Nanobody mutations against a Rhizobium/Agrobacterium antitoxin

A helical tyrosine, set among leucines and glutamates, marked the binding site on this target, an antitoxin from the Rhizobium/Agrobacterium group (possibly a single domain of it). All structures and changes in binding were computed, not measured in the laboratory.

Target sequence: MRTVMFSKARDELASLLDEVANDRTAIEIMRRDKASAILIDKREYEGMLETLYLMSTPANAKRLMDAIENANSGKVEYHDLID

Starting nanobody: QVQLVESGGGLVQPGGSLRLSCAASGSDFRPASMGWYRQAPGKQRELVAHITLLGSTKYADSVKGRFTISRDNAKNTVYLQMNSLKPEDTAVYYCNEILTLYGFGISRPIEIPSSWGQGTQVTVSS

Co-folded model of the target and the binder:
Amino acid sequence: MRTVMFSKARDELASLLDEVANDRTAIEIMRRDKASAILIDKREYEGMLETLYLMSTPANAKRLMDAIENANSGKVEYHDLID
Amino acid sequence: QVQLVESGGGLVQPGGSLRLSCAASGSDFRPASMGWYRQAPGKQRELVAHITLLGSTKYADSVKGRFTISRDNAKNTVYLQMNSLKPEDTAVYYCNEILTLYGFGISRPIEIPSSWGQGTQVTVSS
């Protein structure tokens, strides 16, 4: 995980946002005398929360595993939707 | 397995509004993400609206600004508010659970619907 200081993050925020979206990795933003923060792609964050949610029961966990297997075999649909 | 029941369709004039509902039948309904789809006669089913577990929404270009997807987790219900309806919106509308995969070696979201219900007919005619 890459770490950047607050001043660099402020000056380069647009490129850092593109980086986390493209690389699928988080960036730590460090602040002097304050807690650090994590910059992460929104889709990565929502995927982690959905995974935790689905792991709550065996039936949901099975649906998640089947979906991953389908994605790995190419049996999926891509959709062009607008926020 | 989740069984979903669509309702709220009907006949409406152009420019009118309808609110569709999607509710579970006979099982625990705990979807992470939900979508609304539509299928006109002789056409492929298309995704028109999507809502995530946290409430983020996306829309097809043809409905953006006119349709609003929402969810009520207390009632286990998903809604599609359709405003400014056009004849081109005439279709059978379906809801479905979507398992949104991202970060499992997948570079963009993949939506995998489960089982289809009967749908609800929306007809927009002058």

Residues are numbered sequentially along each chain, not by an antibody scheme. At the start, the binder's CDR1 and CDR2 loops gathered around that tyrosine, target Tyr53, and the nearby Glu46 and Glu50. CDR3 reached across the target's helices to its C-terminal tail, Val76 to Asp83, which also met the nanobody framework. Each trial made one mutation in the parent sequence, meaning the best design so far, and only mutations that ranked better were carried forward.

Trial 1 made E97I in CDR3, and the design ranked worse. Binder Glu97 had formed a salt bridge with target Arg63, which isoleucine cannot do. The mutant could not be placed reliably on the target, so the lost charge pair was a likely cause rather than a demonstrated one.

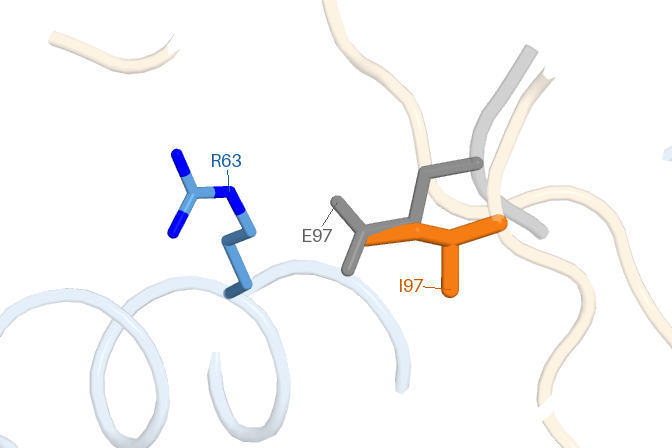
E97I beside target Arg63, with the old side chain in gray, the new one in orange and the target in blue. In every panel, a dashed line is a polar contact in that particular model; a bond that most other predictions lack is treated as absent in the text.

In trial 2, F104L in CDR3 left the ranking about the same. Binder Phe104 had rested on target Thr51 and Ile68. A smaller hydrophobic residue may have served equally well, although the mutant's binding geometry was too uncertain to tell.

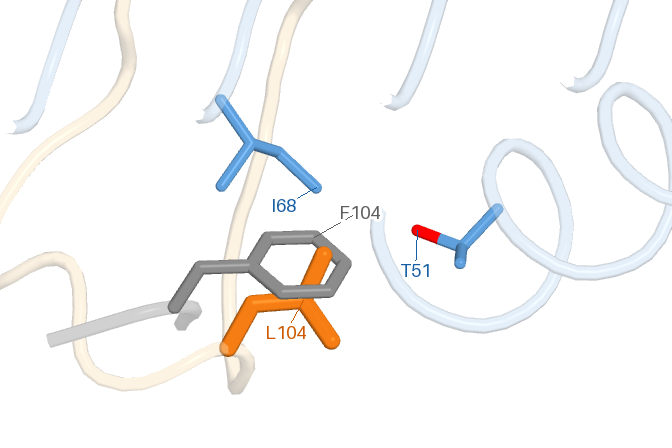
F104L with target Thr51 and Ile68.

Trial 3 introduced S107Y, also in CDR3, with no real change in rank. Binder Ser107 had grazed target Arg24, whereas the tyrosine lay against Glu44. Contacts elsewhere came and went, perhaps cancelling out: binder Thr100 gained a backbone hydrogen bond to target Glu50, for example, while binder Ile112 left target Val76.

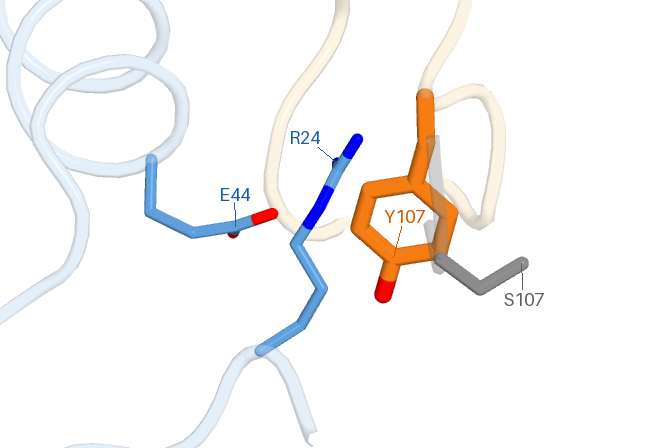
S107Y with target Arg24 and Glu44, the old binder overlaid on the new pose.

Trial 4, E111Y in CDR3, gave a better predicted binder and became the parent sequence. Binder Glu111 had leaned on His79 of the target's tail, and the tyrosine covered both His79 and Glu77. An uncharged ring plausibly suited this acidic tail better than another carboxylate. The backbone of binder Arg30 also gained a hydrogen bond to target Asn60.

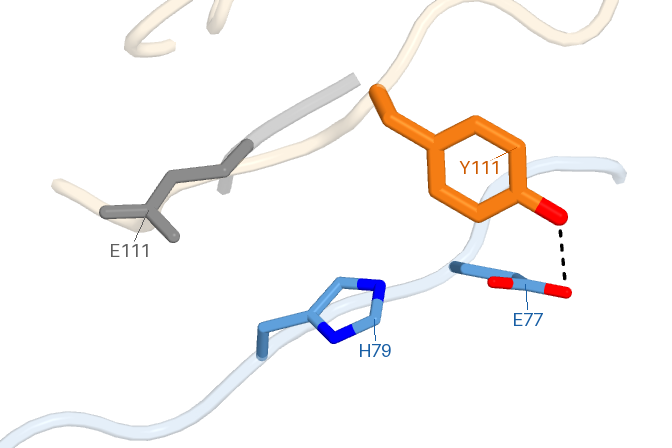
E111Y with target Glu77 and His79, the old binder overlaid on the new pose.

Trial 5 applied E97I to the new parent sequence, and it ranked far worse. Again the mutation removed the binder's salt bridge to target Arg63, and again no dependable arrangement of the complex emerged. Seeing this in two backgrounds strengthened the case for an acid opposite that arginine.

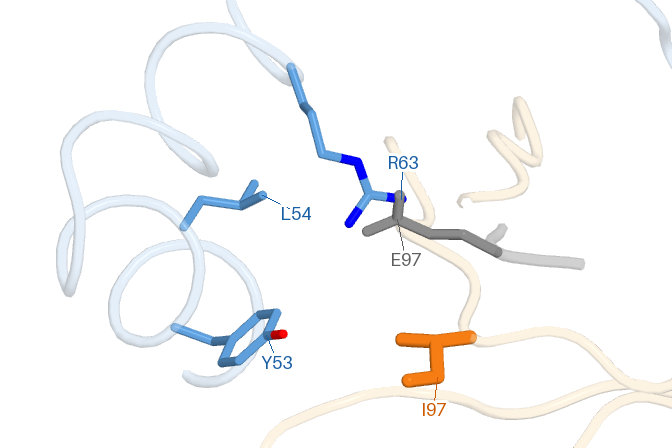
E97I with target Tyr53, Leu54 and Arg63.

In trial 6, L54I in CDR2 produced a poorer predicted binder. Binder Leu54 had sat against target Leu49, but the isoleucine met Glu46 instead. Branching closer to the backbone apparently traded a hydrophobic partner for a charged one. Elsewhere, binder Ala32 lost touch with the target's own Leu54, while binder Leu101 picked up target Leu64.

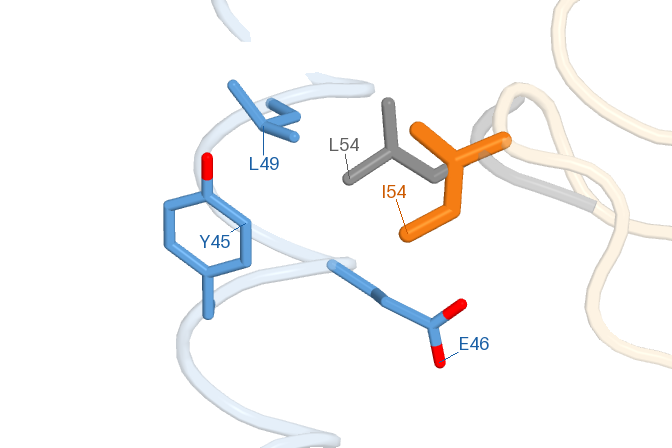
L54I with target Tyr45, Glu46 and Leu49.

Trial 7 placed L53Y next door in CDR2 and ranked worse. Binder Leu53 had nestled against target Glu50 and Tyr53, with a backbone hydrogen bond to Glu50. The new ring kept only the contact with the target's tyrosine, and binder Arg30 lost its bond to target Asn60. The ring was probably too bulky to let the loops sit as before.

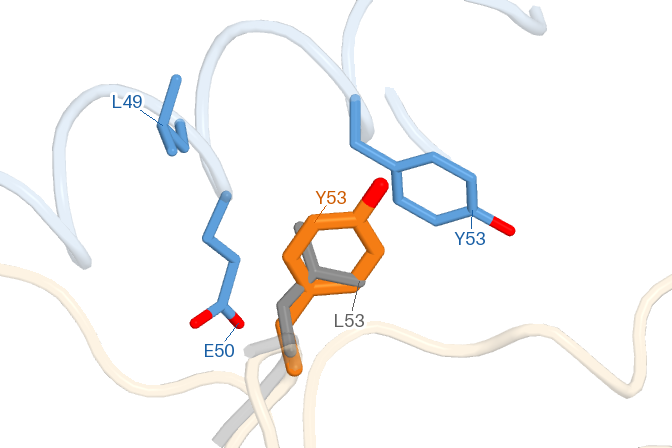
L53Y with target Leu49, Glu50 and Tyr53.

With R30G in CDR1, trial 8 ranked worse. Binder Arg30 had hydrogen-bonded through its backbone to target Tyr53 and Asn60. Glycine held no lasting contact, and binder Phe29 came away from target Arg63. Since glycine can make the same backbone bonds, added flexibility in the loop was a plausible cause.

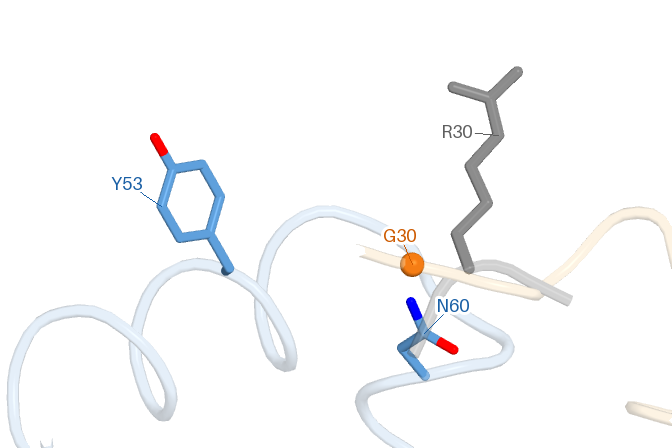
R30G with target Tyr53 and Asn60.

Trial 9, P109G in CDR3, ranked about level with the parent sequence. Binder Pro109 had only skimmed target Glu77 and Tyr78, so there seemed little to lose when glycine made no consistent contact. A new contact between binder Ile106 and target Ile68 brought no evident benefit.

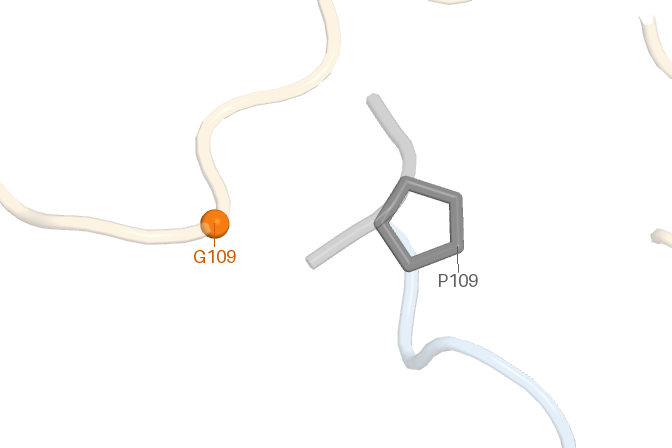
P109G, the old binder overlaid on the new pose, with no target residue near enough to draw.

Trial 10 made Y111D in CDR3, and the result was a poorer predicted binder. Where binder Tyr111 had covered target Glu77 and His79, aspartate scarcely reached either. A short acid offered less surface and may also have been repelled by the acidic tail.

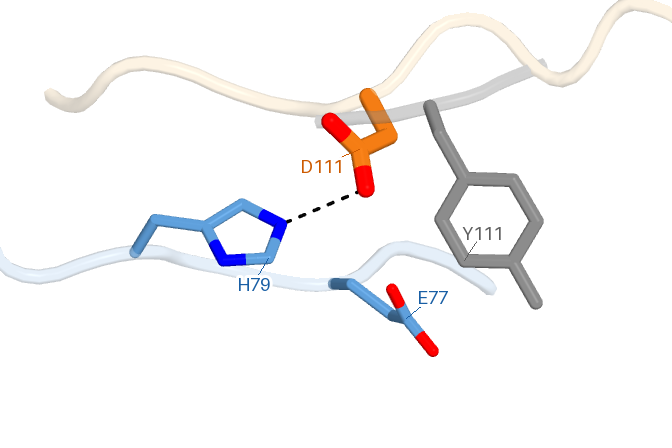
Y111D with target Glu77 and His79.

In trial 11, Y59L at the end of CDR2 made no appreciable difference to the ranking. Binder Tyr59 had brushed target Leu81 and Ile82, and leucine brushed Ile82 alone. The position appeared too peripheral for this swap to matter.

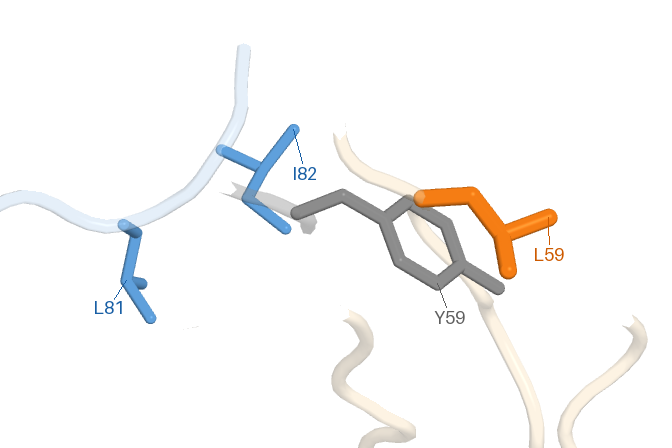
Y59L with target Leu81 and Ile82.

Trial 12 introduced S56T in CDR2, which ranked better and joined E111Y in the parent sequence. Threonine preserved the serine's hydrogen bonds to target Lys42 and Glu46. New packing appeared elsewhere, with binder His50, Leu99 and Thr100 meeting target Ile82, Leu64 and Gly47, respectively. The extra methyl group may have steadied the loop while leaving the hydroxyl in place.

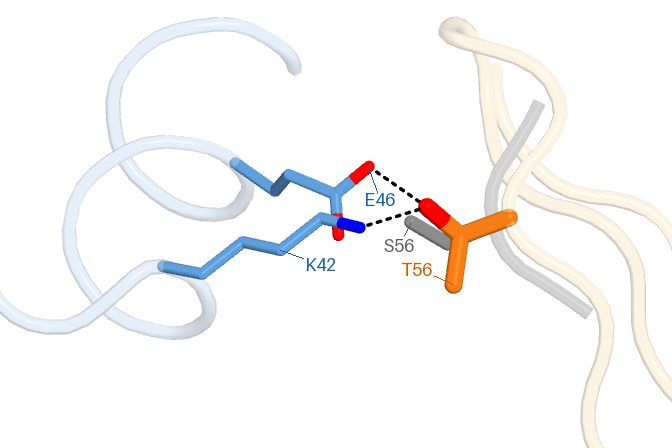
S56T with target Lys42 and Glu46.

Trial 13, L53E in CDR2, ranked far worse. In this parent sequence, binder Leu53 lay against target Leu49, Glu50 and Tyr53 and retained its backbone bond to Glu50. The mutant yielded no trustworthy binding geometry, but a carboxylate would be expected to fit badly on a hydrophobic patch beside another glutamate.

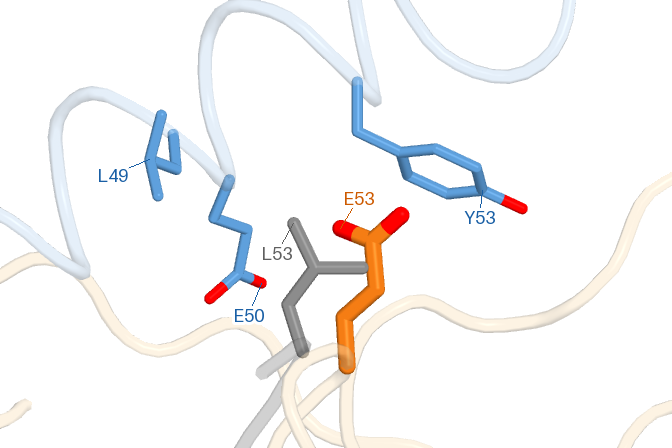
L53E with target Leu49, Glu50 and Tyr53.

In trial 14, Y111K in CDR3 gave a far poorer predicted binder. By then binder Tyr111 rested on target His79 and Leu81 and shared a backbone-to-backbone hydrogen bond with His79. Lysine made only glancing contact with target Glu50, Tyr78 and His79, and binder His50 and Leu54 lost their packing on target Ile82 and Leu49. A positive charge did not replace the ring, suggesting that packing mattered more here than complementing the tail's acids.

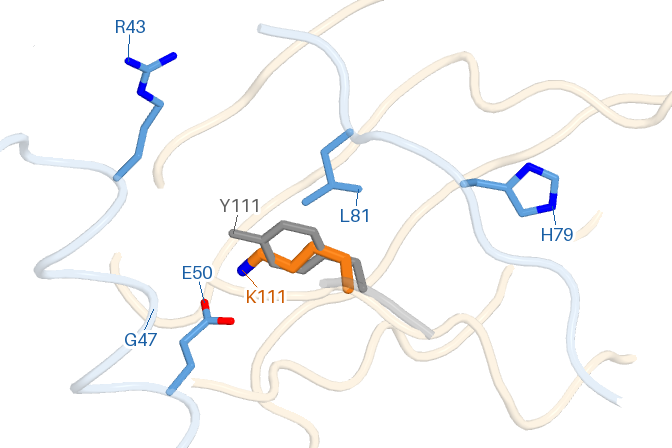
Y111K with target Arg43, Gly47, Glu50, His79 and Leu81.

Trial 15 made L53N in CDR2, and the design ranked far worse. The fit of binder Leu53 against target Leu49, Glu50 and Tyr53 gave way to a complex too uncertain to interpret. Asparagine is neutral and near leucine in size, which pointed to lost hydrophobicity as the problem.

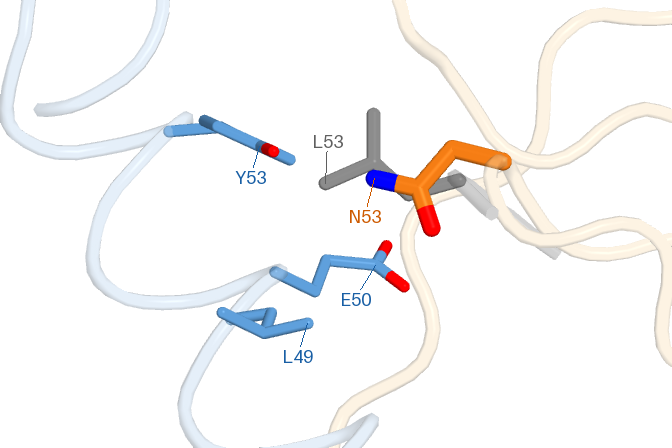
L53N with target Leu49, Glu50 and Tyr53.

With L53G, trial 16 produced a far poorer predicted binder. Glycine kept no stable hold on the patch that the leucine had covered, and the nanobody shifted. Binder Phe29 left target Arg63, and binder Arg30 lost its bonds to target Tyr53 and Asn60. New contacts with target Tyr45, His79 and Leu81 did not compensate, suggesting that the leucine had helped anchor CDR1 too.

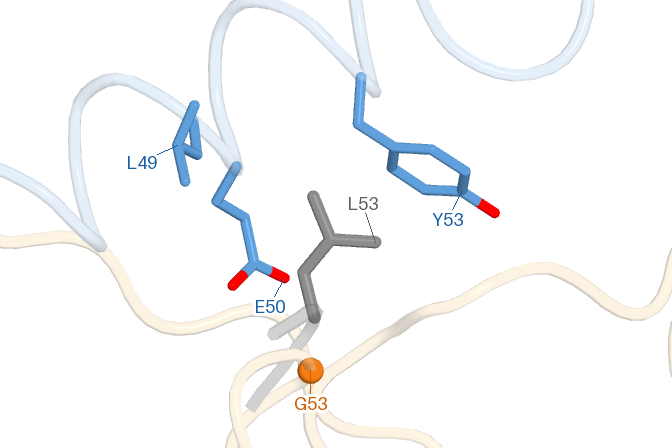
L53G with target Leu49, Glu50 and Tyr53.

Trial 17, F29L in CDR1, ranked far worse. Binder Phe29 had lain against target Arg63, and leucine touched Ala59 and Asn60 as well, so its wider reach did not explain the drop. The aromatic face may have suited the arginine's flat, charged end. Amid gains and losses elsewhere, binder Leu99 left target Leu64 and binder Tyr102 lost a backbone hydrogen bond to target Thr51.

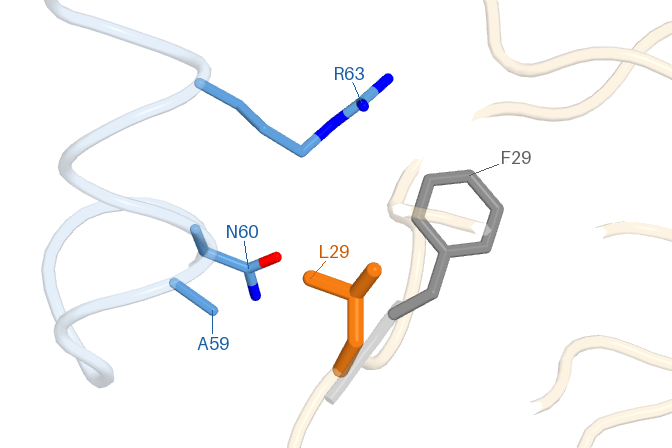
F29L with target Ala59, Asn60 and Arg63.

In trial 18, I110L in CDR3 ranked better and was carried into the parent sequence. Both isoleucine and leucine sat against target Tyr78, and no other contact changed. Leucine's shape may have fitted the ring more comfortably, but the contacts did not explain the gain.

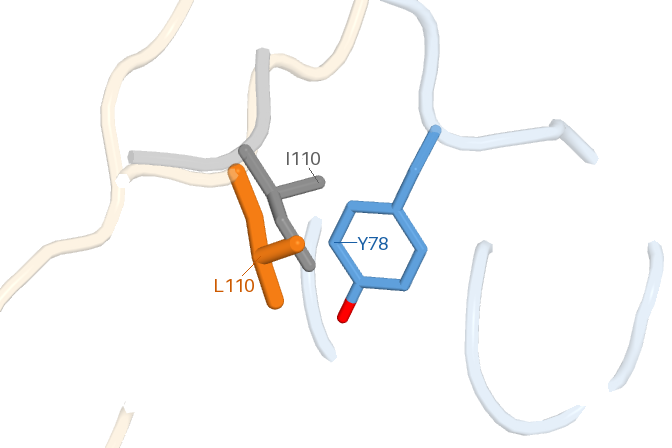
I110L with target Tyr78.

Trial 19 introduced F29P in CDR1 and gave a far poorer predicted binder. Proline gave up the phenylalanine's contact with target Arg63 without finding another, and binder Arg30 lost its backbone bond to target Asn60. As with leucine, the aromatic ring was gone, and proline may also have distorted the loop.

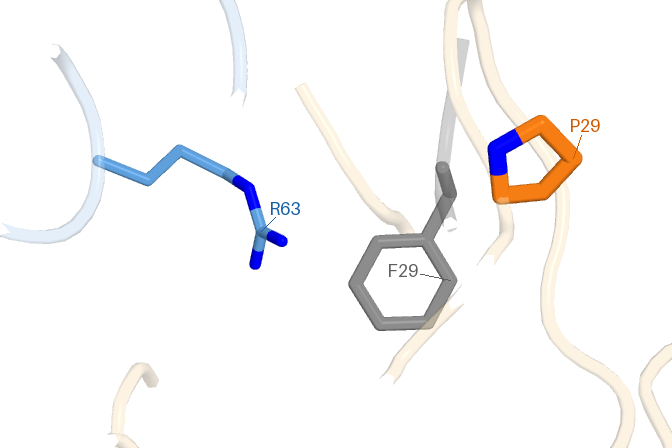
F29P with target Arg63.

The best design overall came from trial 18 and carried S56T, I110L and E111Y. It ranked far better than the starting nanobody, although its interface was predicted with only moderate confidence.

Final sequence: QVQLVESGGGLVQPGGSLRLSCAASGSDFRPASMGWYRQAPGKQRELVAHITLLGTTKYADSVKGRFTISRDNAKNTVYLQMNSLKPEDTAVYYCNEILTLYGFGISRPLYIPSSWGQGTQVTVSS

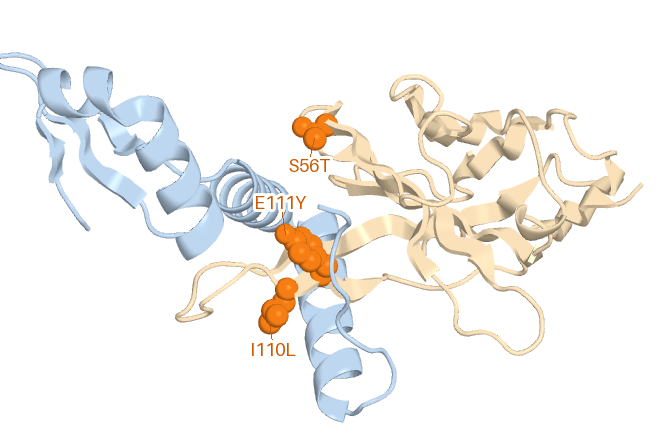
The final complex, with the target in pale blue, the binder in pale orange and the mutated side chains as orange spheres.

Against the target's helices, the predictions favored leucine at binder position 53, seated on target Leu49, Glu50 and Tyr53, and leucine over isoleucine at binder position 54. Target Arg63 was best served by both an acid, binder Glu97, and an aromatic ring, binder Phe29. Target Lys42 and Glu46 took a hydroxyl from binder position 56, preferably that of threonine. Along the tail, the predictions favored binder Leu110 against target Tyr78 and an uncharged aromatic, binder Tyr111, across target His79 and Leu81.

In the binder, they argued against a charged, polar, bulkier or absent side chain at 53, either charge at 111, isoleucine at 97, loss of the ring at 29 and glycine at 30. Binder positions 59, 104, 107 and 109 each tolerated the one substitution tried, with no predicted gain.